Scientist: The target is the endolytic transglycosylase MltG from a Spirochaetales bacterium: MELTLSDVVIIASMIQRETNNPEQMPLIAQVIYNRLKDGMPLGIDATTRYGLKAWDRPLTTEDFNADYPYDTRRRRGLPPSGIGAPTLEALTAAFNPVYHDYFYYLHDKSGALHMGRTYDEHKENIANFLN

The starting antibody Fv, numbered sequentially along each chain, is: VH: QVQLVQSGAEVKKPGSSVKVSCKASGGSFKDYVFSWVRQAPGQGLEWMGRISHYTGRTNYAQKFQGRVTITADESTSTAYMELSSLRSEDTAVYYCASFSVGLRYTSSLNEIWGQGTMVTVSS VL: DIQMTQSPSSLSASVGDRVTITCRASQGVDYALAWYQQKPGKAPKLLIYDATRLQTGVPSRFSGSGSGTDFTFTISSLQPEDIATYYCQQDEHETYTFGGGTKVEIK

Modelled complex:
């Protein structure tokens, strides 16, 4: 998979919005890379929230039917632009992910990261850690 | 532009295995995720499994877990589906289908189907 | 695996009629729902992806709606060439389950 510098900056901006914990950033970076390689939607709420701020209004039926480029829950691949200014730690993590085969993650109330390889594992994490 | 060409029809005995091929042409093989879907005569579509080229990760429908093996050969741009321990109810047309894996946002989903391979299981 | 319940299993309608087909997922799939058309002897053809998005080259009389667990496919004015079987498919999770199909015929 060939990434430009701009692509890495976009990824870093998403990592930054998903966590402020530098220890988690390389792990989340690897989840993003795993999903891109598998053709899975990234499913990152922060990109959707960024795009909705750009519209600053309630969604309509027409918006629902439109090609909404920042909605990574529906679309595959990277959003069209970065969604914020990443820190050096987020940029470093985007360049240096930590190898794993997790495709899902969540944060519990304490901010601890729980990852899953499959949707079934993710559902178990939801049940165990999100009530 | 991109085409999927499948191997020819096969007649098999119960208890044997079948391996159907699906060759991609007209694009980079590494840009695809491949699914296998079958359809018994007069029946609906049944998803069997998929493989991601980049990761080699496979996912199988629960019904076929343990009997199906999906592989890919990058050097020949060919995906394979092998179904073992064949039974008469495995008689079906077997399709491969793929879509390109895009790094960037796109305004369309490009999904391509092979022509289908009839597999007949009879004693 | 996620089960997709599609209804009706068959229907007959007149040319020009509005046709509606529904799918229900056993678990939430957000917008990861596609609709396919299949004519006899042919591979399926993608019509709608991401629940609501029309594939390039597909006539505008076809539409999709819904999210989560409940989805609807509509043909606004049935044409003779729309005789086919229609399938929904979820693709949110690792398995890509099809609905049972709906056979559409002209009265």
């Amino acid at each position: 998979m060939e990434l430009t510098l701009s692509d890495v900056v976009i990824i870093a901006s998403m990592i930054q919005r998903e966590t402020n914990n530098p220890e988690q950033m390389p792990l989340i970076a690897q989840v993003i890379y795993n999903r891109l390689k598998d053709g899975m939607p990234l499913g990152i709420d922060a990109t959707t929230r960024y795009g909705l701020k750009a519209w600053d209004r309630p969604l309509t039926t027409e918006d629902f039917n439109a090609d909404y480029p920042y909605d990574t829950r529906r679309r595959r691949g990277l959003p069209p632009s970065g969604i914020g200014a990443p820190t050096l730690e987020a940029l470093t993590a985007a360049f240096n992910p930590v190898y794993h085969d997790y495709f899902y993650y969540l944060h519990d109330k304490s901010g601890a990261l729980h990852m899953g390889r499959t949707y079934d594992e993710h559902k178990e994490n939801i049940a165990n850690f999100l009530n | 532009q991109v085409q999927l060409v499948q191997s020819g029809a096969e007649v098999k005995k119960p208890g044997s295995s079948v391996k159907v091929s699906c060759k991609a042409s007209g694009g980079s093989f590494k840009d695809y995720v491949f699914s296998w879907v079958r359809q018994a005569p007069g029946q609906g579509l049944e998803w069997m499994g998929r493989i991601s080229h980049y990761t080699g990760r496979t996912n199988y429908a629960q019904k076929f877990q343990g009997r199906v093996t999906i592989t890919a050969d990058e050097s020949t741009s060919t995906a394979y589906m092998e179904l073992s321990s064949l039974r008469s109810e495995d008689t079906a047309v077997y399709y491969c289908a793929s879509f390109s894996v895009g790094l960037r946002y796109t305004s369309s989903l490009n999904e391509i189907w092979g022509q289908g391979t009839m597999v007949t299981v009879s004693s | 695996d996620i089960q997709m319940t599609q209804s009706p299993s068959s229907l007959s309608a007149s040319v020009g009629d509005r046709v509606t087909i529904t799918c229900r997922a056993s678990q939430g799939v957000d917008y990861a729902l596609a609709w396919y058309q299949q004519k006899p002897g042919k591979a399926p053809k993608l019509l709608i992806y991401d629940a609501t998005r029309l594939q390039t080259g597909v006539p505008s009389r076809f539409s999709g709606s819904g999210s989560g667990t409940d989805f609807t496919f509509t043909i606004s004015s049935l044409q003779p060439e729309d005789i086919a079987t229609y399938y929904c498919q979820q693709d949110e999770h690792e398995t890509y389950t099809f609905g049972g199909g709906t056979k559409v015929e002209i009265k």

Colleague: All structures and outcomes here come from computation, not experiment.

Scientist: The first variant is heavy L103I with light R53T+D91Y+E94Q. Heavy Leu103 touches target Met1, Leu3, Leu36 and Leu78. Light Arg53 and Asp91 form salt bridges with target Asp67 and Arg76, and light Glu94 hydrogen-bonds to target Tyr104 and Tyr119. Is the change predicted to favour binding?

Colleague: No, it is unfavourable. Both salt bridges disappear, heavy Ile103 misses target Leu36, and light Gln94 turns to target Asp38 and Met40. The lost polar contacts are a likely cause.

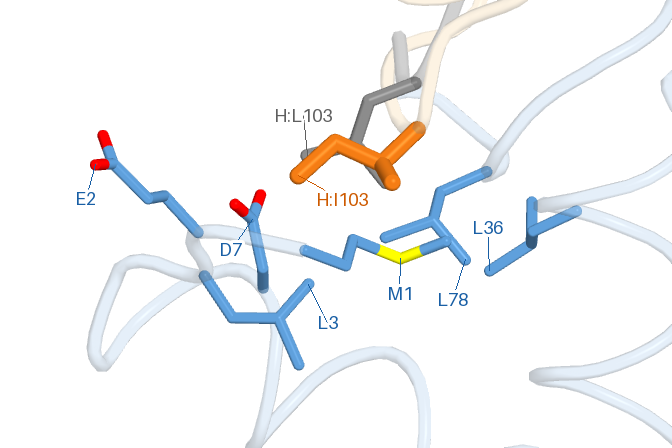
Heavy L103I, with the old side chain gray, the new one orange, and target residues including Met1, Leu3, Leu36 and Leu78 blue. In every panel, a dashed line is a polar contact in that particular model; the discussion ignores those that don't recur across predictions.

Scientist: Take heavy Y105Q with light H93T+E94Q. Heavy Tyr105, in CDR-H3, rests on target Pro69 and Arg75, while light His93 and Glu94, in CDR-L3, meet target Tyr119. Is predicted affinity enhanced over the baseline?

Colleague: No, diminished. Heavy Gln105 only grazes the target, light Thr93 makes no lasting contact, and light Gln94 again leaves the target tyrosines. Losing two rings probably costs useful packing.

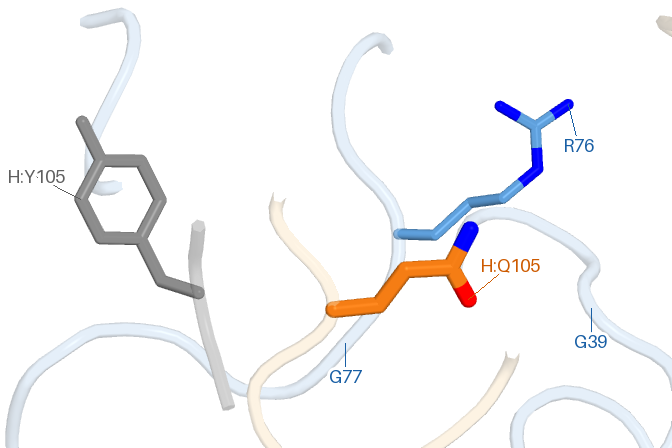
Heavy Y105Q near target Arg76 and Gly77, with the old binder laid onto the new pose.

Scientist: In heavy Y54N+F99L+R104K, the original Tyr54 touches target Met1 and Lys37, Phe99 brushes target Gly39 and Arg76, and Arg104 pairs with target Asp7. Which is expected to bind more tightly, variant or baseline?

Colleague: The baseline. The variant has no reliable modelled placement, so contacts cannot explain the decline.

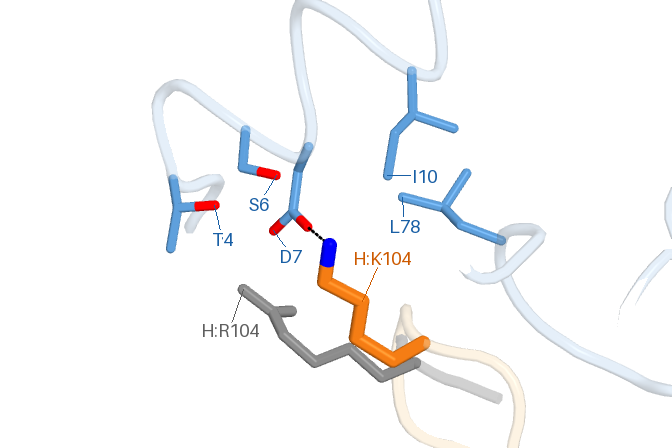
Heavy R104K beside target Ser6, Asp7 and Ile10.

Scientist: Heavy F99T+L103I with light Y31F revisits those CDR-H3 positions near target Arg76 and Leu3, and alters a CDR-L1 tyrosine lying against target Arg74. Is that favourable in the predictions?

Colleague: Yes, and it becomes the baseline. Light Phe31 keeps target Arg74 and adds target Phe64, plausibly a good partner for a less polar ring. Heavy Ile103 retains the backbone hydrogen bond to target Leu78, and heavy Thr99 has no stable contact. No mutation can take sole credit, and heavy L103I also appears in a losing variant.

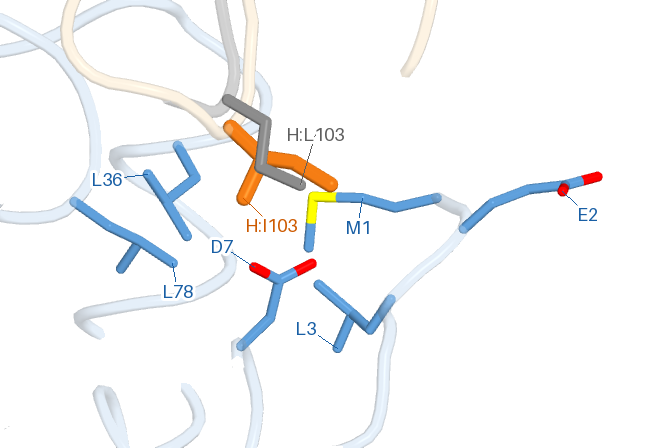
Heavy L103I among target Met1, Leu3, Leu36 and Leu78.

Scientist: Next is heavy Y54L+Y105Q+L109Y. Heavy Tyr54 now also hydrogen-bonds to the backbone of target Met1, heavy Tyr105 still meets target Pro69 and Arg75, and heavy Leu109 has no regular partner. Does computed affinity rise?

Colleague: No, it falls sharply, and no trustworthy pose emerges. Removing two contacting tyrosines may be responsible.

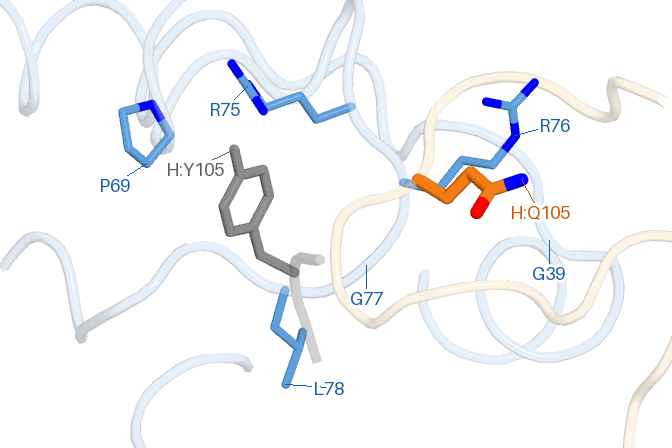
Heavy Y105Q near target Pro69 and Arg75, with the variant laid onto the earlier design's pose.

Scientist: Compare heavy S28T plus light F31Y+H93S with the baseline. Heavy Ser28 has no persistent contact, light Phe31 touches target Phe64 and Arg74, and light His93 touches target Tyr119. Which is predicted to bind more tightly?

Colleague: The baseline, by a wide margin. The light mutations are the likelier suspects because they alter existing contacts, but the variant's placement is too uncertain to tell.

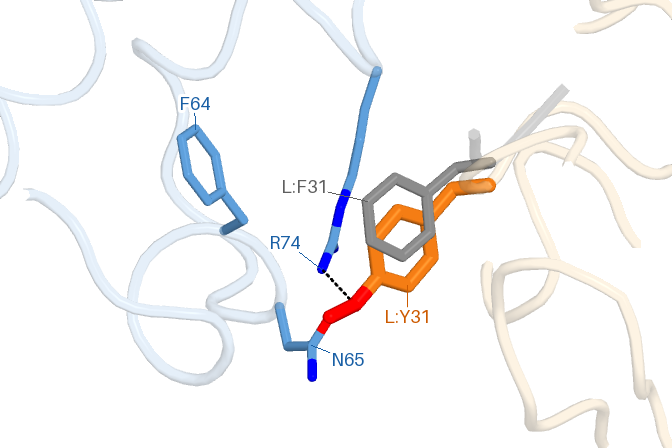
Light F31Y beside target Phe64, Asn65 and Arg74.

Scientist: Heavy Y54F+R57S+Y105L replaces the tyrosines on target Met1 and Pro69, along with a CDR-H2 arginine that pairs with target Asp38 and leans on target Phe103. Is it expected to help binding?

Colleague: No, it is strongly unfavourable. There is no dependable pose to inspect, though serine cannot supply the charge that complements target Asp38.

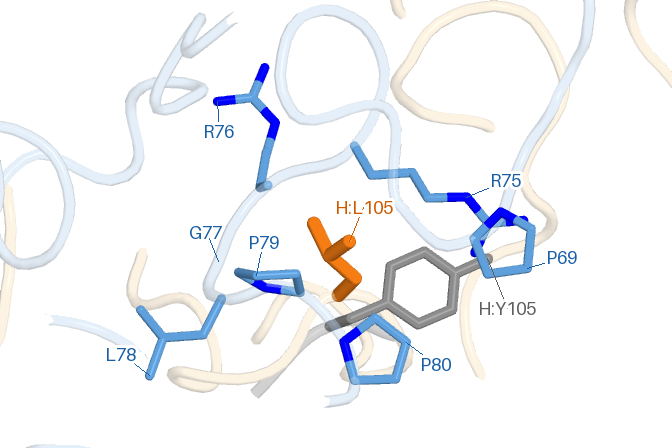
Heavy Y105L near target Pro69, Arg75 and Leu78.

Scientist: Light R53E+H93E+E94Y reverses the charge facing target Asp67 and replaces two residues at target Tyr104 and Tyr119. Is modelled affinity enhanced?

Colleague: No, greatly diminished, and the binding geometry is unresolved. Light Glu53 might repel target Asp67, but that is an inference from chemistry alone.

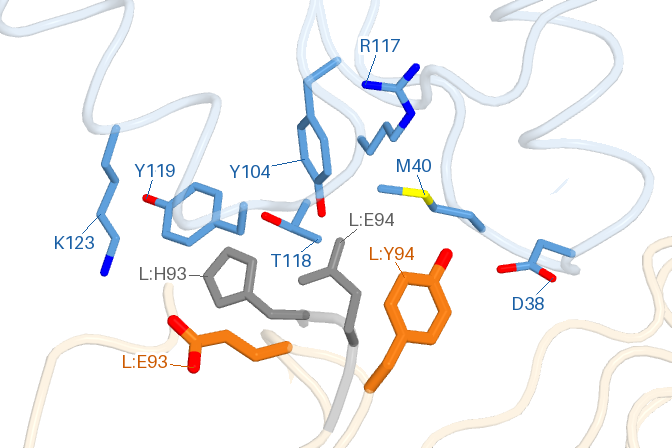
Light H93E+E94Y near target Tyr104, Thr118 and Tyr119.

Scientist: Heavy R104Y+Y105I with light E94Y changes the residues contacting target Asp7, Pro69 and Tyr104, respectively. Does the variant or the baseline have the tighter predicted binding?

Colleague: The baseline does. Heavy Ile105 nestles broadly against the target loop from Pro69 to Pro79, but heavy Tyr104 trades the salt bridge to target Asp7 for a hydrogen bond and packing. Light Tyr94 moves to target Asp38, which loses its bridge to heavy Arg57. These losses probably outweigh the added packing.

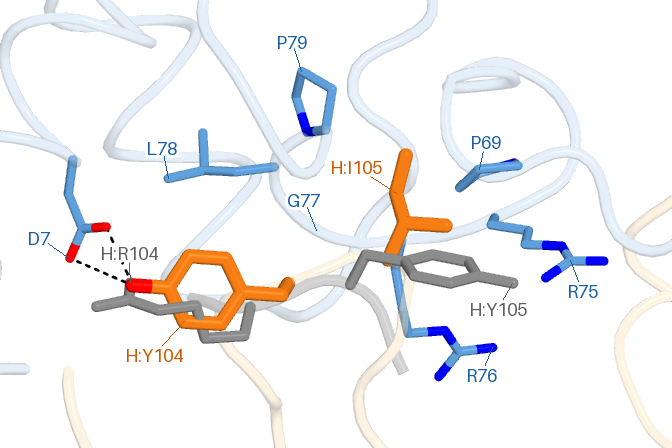
Heavy R104Y+Y105I with target Asp7, Pro69, Arg75 and Leu78.

Scientist: Consider heavy G102P+Y105Q+E111Y with light E92F. Heavy Gly102 skims target Leu36 and Gly77, heavy Tyr105 sits on target Pro69 and Arg75, and neither glutamate has a steady partner. Is the predicted effect favourable?

Colleague: Yes, and all four carry forward. Heavy Pro102 meets target Arg76, light Phe92 lies against target Tyr119, and heavy Tyr111 has no settled contact. Heavy Gln105 hydrogen-bonds to the backbones of target Asp71 and Leu78. Since heavy Y105Q also occurs in losing variants, its fit may depend on context, perhaps on proline stiffening the loop.

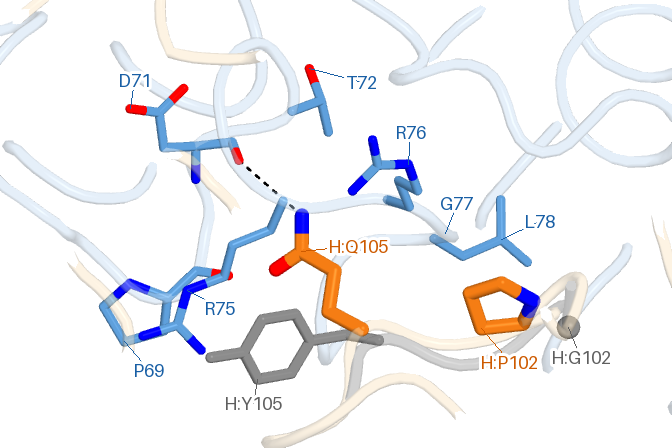
Heavy G102P+Y105Q with target Asp71, Arg75, Arg76 and Leu78.

Scientist: Now take heavy V101I+L109Y with light D91Y. Heavy Val101 touches target Lys37 and Gly39, heavy Leu109 now reaches target Arg76, and light Asp91 forms a salt bridge with that arginine. Is predicted affinity higher?

Colleague: Yes, making this the new baseline. Heavy Ile101 keeps the same partners, and heavy Tyr109 adds a hydrogen bond to the backbone of target Arg76. Light Tyr91 gives up the bridge, and light Arg53 loses its own to target Asp67. However, target Arg76 also engages light Asp50 and heavy Tyr111 here, which may compensate.

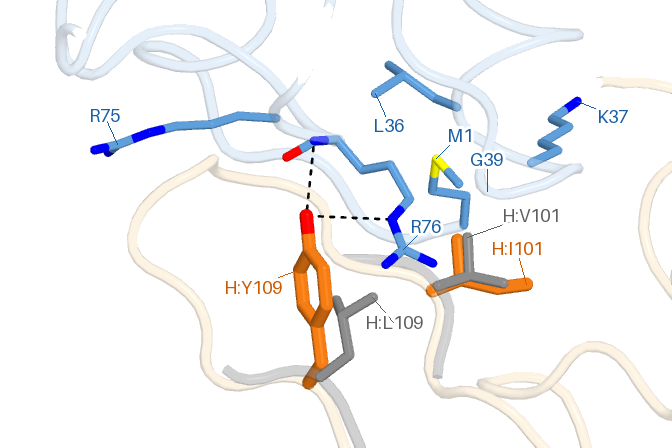
Heavy V101I+L109Y with target Lys37, Gly39 and Arg76.

Scientist: In heavy T106V with light E94Q+T95I, neither threonine has a consistent contact, while light Glu94 bonds to target Tyr104 and the backbone of target Tyr119. Which design is computed to bind more tightly?

Colleague: The baseline. Neither new hydrophobic residue engages the target, light Gln94 again shifts to target Asp38 and Met40, and heavy Thr55 loses its bond to that aspartate. Glutamate's two acceptor oxygens seem better suited to the tyrosine site.

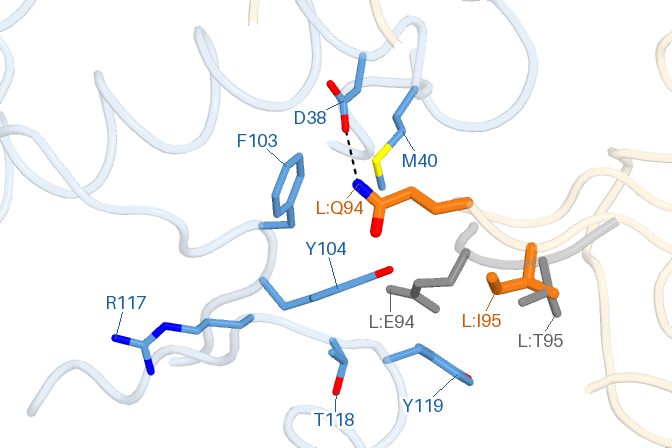
Light E94Q+T95I near target Asp38, Met40, Tyr104 and Tyr119.

Scientist: What about heavy Y109M with light H93T+E94Q? Heavy Tyr109 holds the backbone of target Arg76, and both light residues hydrogen-bond to target Tyr104. Is this predicted to be favourable?

Colleague: No, markedly unfavourable. Heavy Met109 and light Thr93 still touch target Arg76 and Tyr119, respectively, but without hydrogen bonds, and light Gln94 switches partners as before. CDR-H2 also loses contacts with target Asp38. Packing alone apparently cannot replace those bonds.

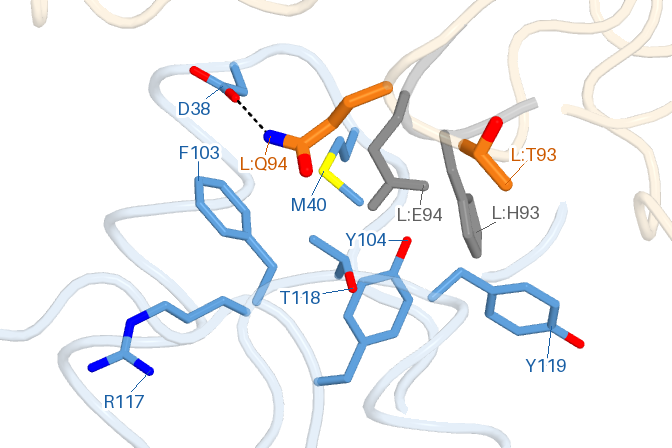
Light H93T+E94Q near target Asp38, Tyr104 and Tyr119.

Scientist: Heavy T99D+Y109Q+Y111Q with light D50E surrounds target Arg76. The threonine brushes it, both tyrosines hydrogen-bond to it, and the aspartate pairs with it while touching target Arg74. Is expected affinity enhanced?

Colleague: No, comparable, so the baseline stays. Heavy Asp99 takes over the salt bridge and heavy Gln109 hydrogen-bonds to target Arg76, but heavy Gln111 disengages and light Glu50 sits near the like charge of target Asp67. Gains and losses seem to cancel.

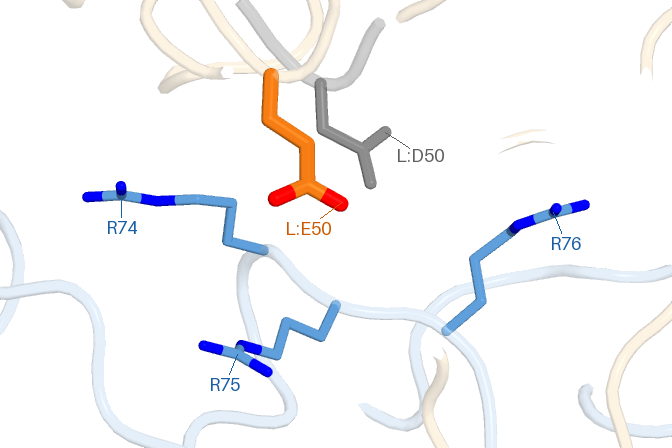
Light D50E beside target Arg74, Arg75 and Arg76.

Scientist: Compare heavy Y109M plus light F31Y+T52S+H93T with the baseline. Heavy Tyr109, light Thr52 and light His93 hydrogen-bond to target Arg76, Arg74 and Tyr104, respectively, and light Phe31 touches target Phe64, Asn65 and Arg74. Which has the stronger predicted binding?

Colleague: The baseline, by far. Those hydrogen bonds vanish, and light Tyr31 loses target Asn65. Heavy Y109M and light H93T recur together in a large decline, which casts suspicion on them without isolating either.

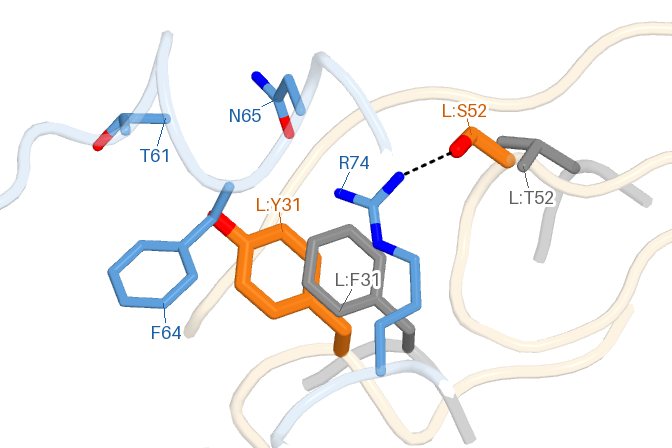
Light F31Y+T52S with target Phe64, Asn65 and Arg74.

Scientist: Which design is best overall?

Colleague: The one with heavy F99T+V101I+G102P+L103I+Y105Q+L109Y+E111Y and light Y31F+D91Y+E92F. It is predicted to be far better than the start, with moderate confidence in its interface: VH: QVQLVQSGAEVKKPGSSVKVSCKASGGSFKDYVFSWVRQAPGQGLEWMGRISHYTGRTNYAQKFQGRVTITADESTSTAYMELSSLRSEDTAVYYCASTSIPIRQTSSYNYIWGQGTMVTVSS VL: DIQMTQSPSSLSASVGDRVTITCRASQGVDFALAWYQQKPGKAPKLLIYDATRLQTGVPSRFSGSGSGTDFTFTISSLQPEDIATYYCQQYFHETYTFGGGTKVEIK

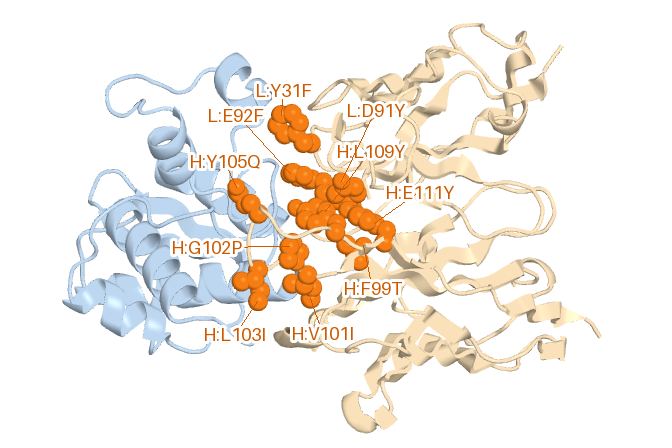
The final complex, with the target pale blue, the binder pale orange, and side chains that differ from the start as orange spheres.

Scientist: What does this target want from a binder?

Colleague: With the caveat that no mutation is tested alone, the predictions favour positive charges and hydroxyls around target Asp38, from heavy Arg50, Arg57, Ser52 and Thr55, and heavy Arg104 opposite target Asp7. They favour compact nonpolar residues at heavy 101 to 103, with heavy Gln105 bonding to the target loop's backbone. Target Arg76 suits an acid and hydrogen-bonding partners such as heavy Tyr109, although the acid's position can vary. Light Phe31 and Phe92 provide rings for target Phe64 and Tyr119.

The predictions argue against replacing heavy Tyr54, light His93 or light Glu94, since every variant that does so fares worse. They also discourage giving up a hydrogen bond or salt bridge for packing alone.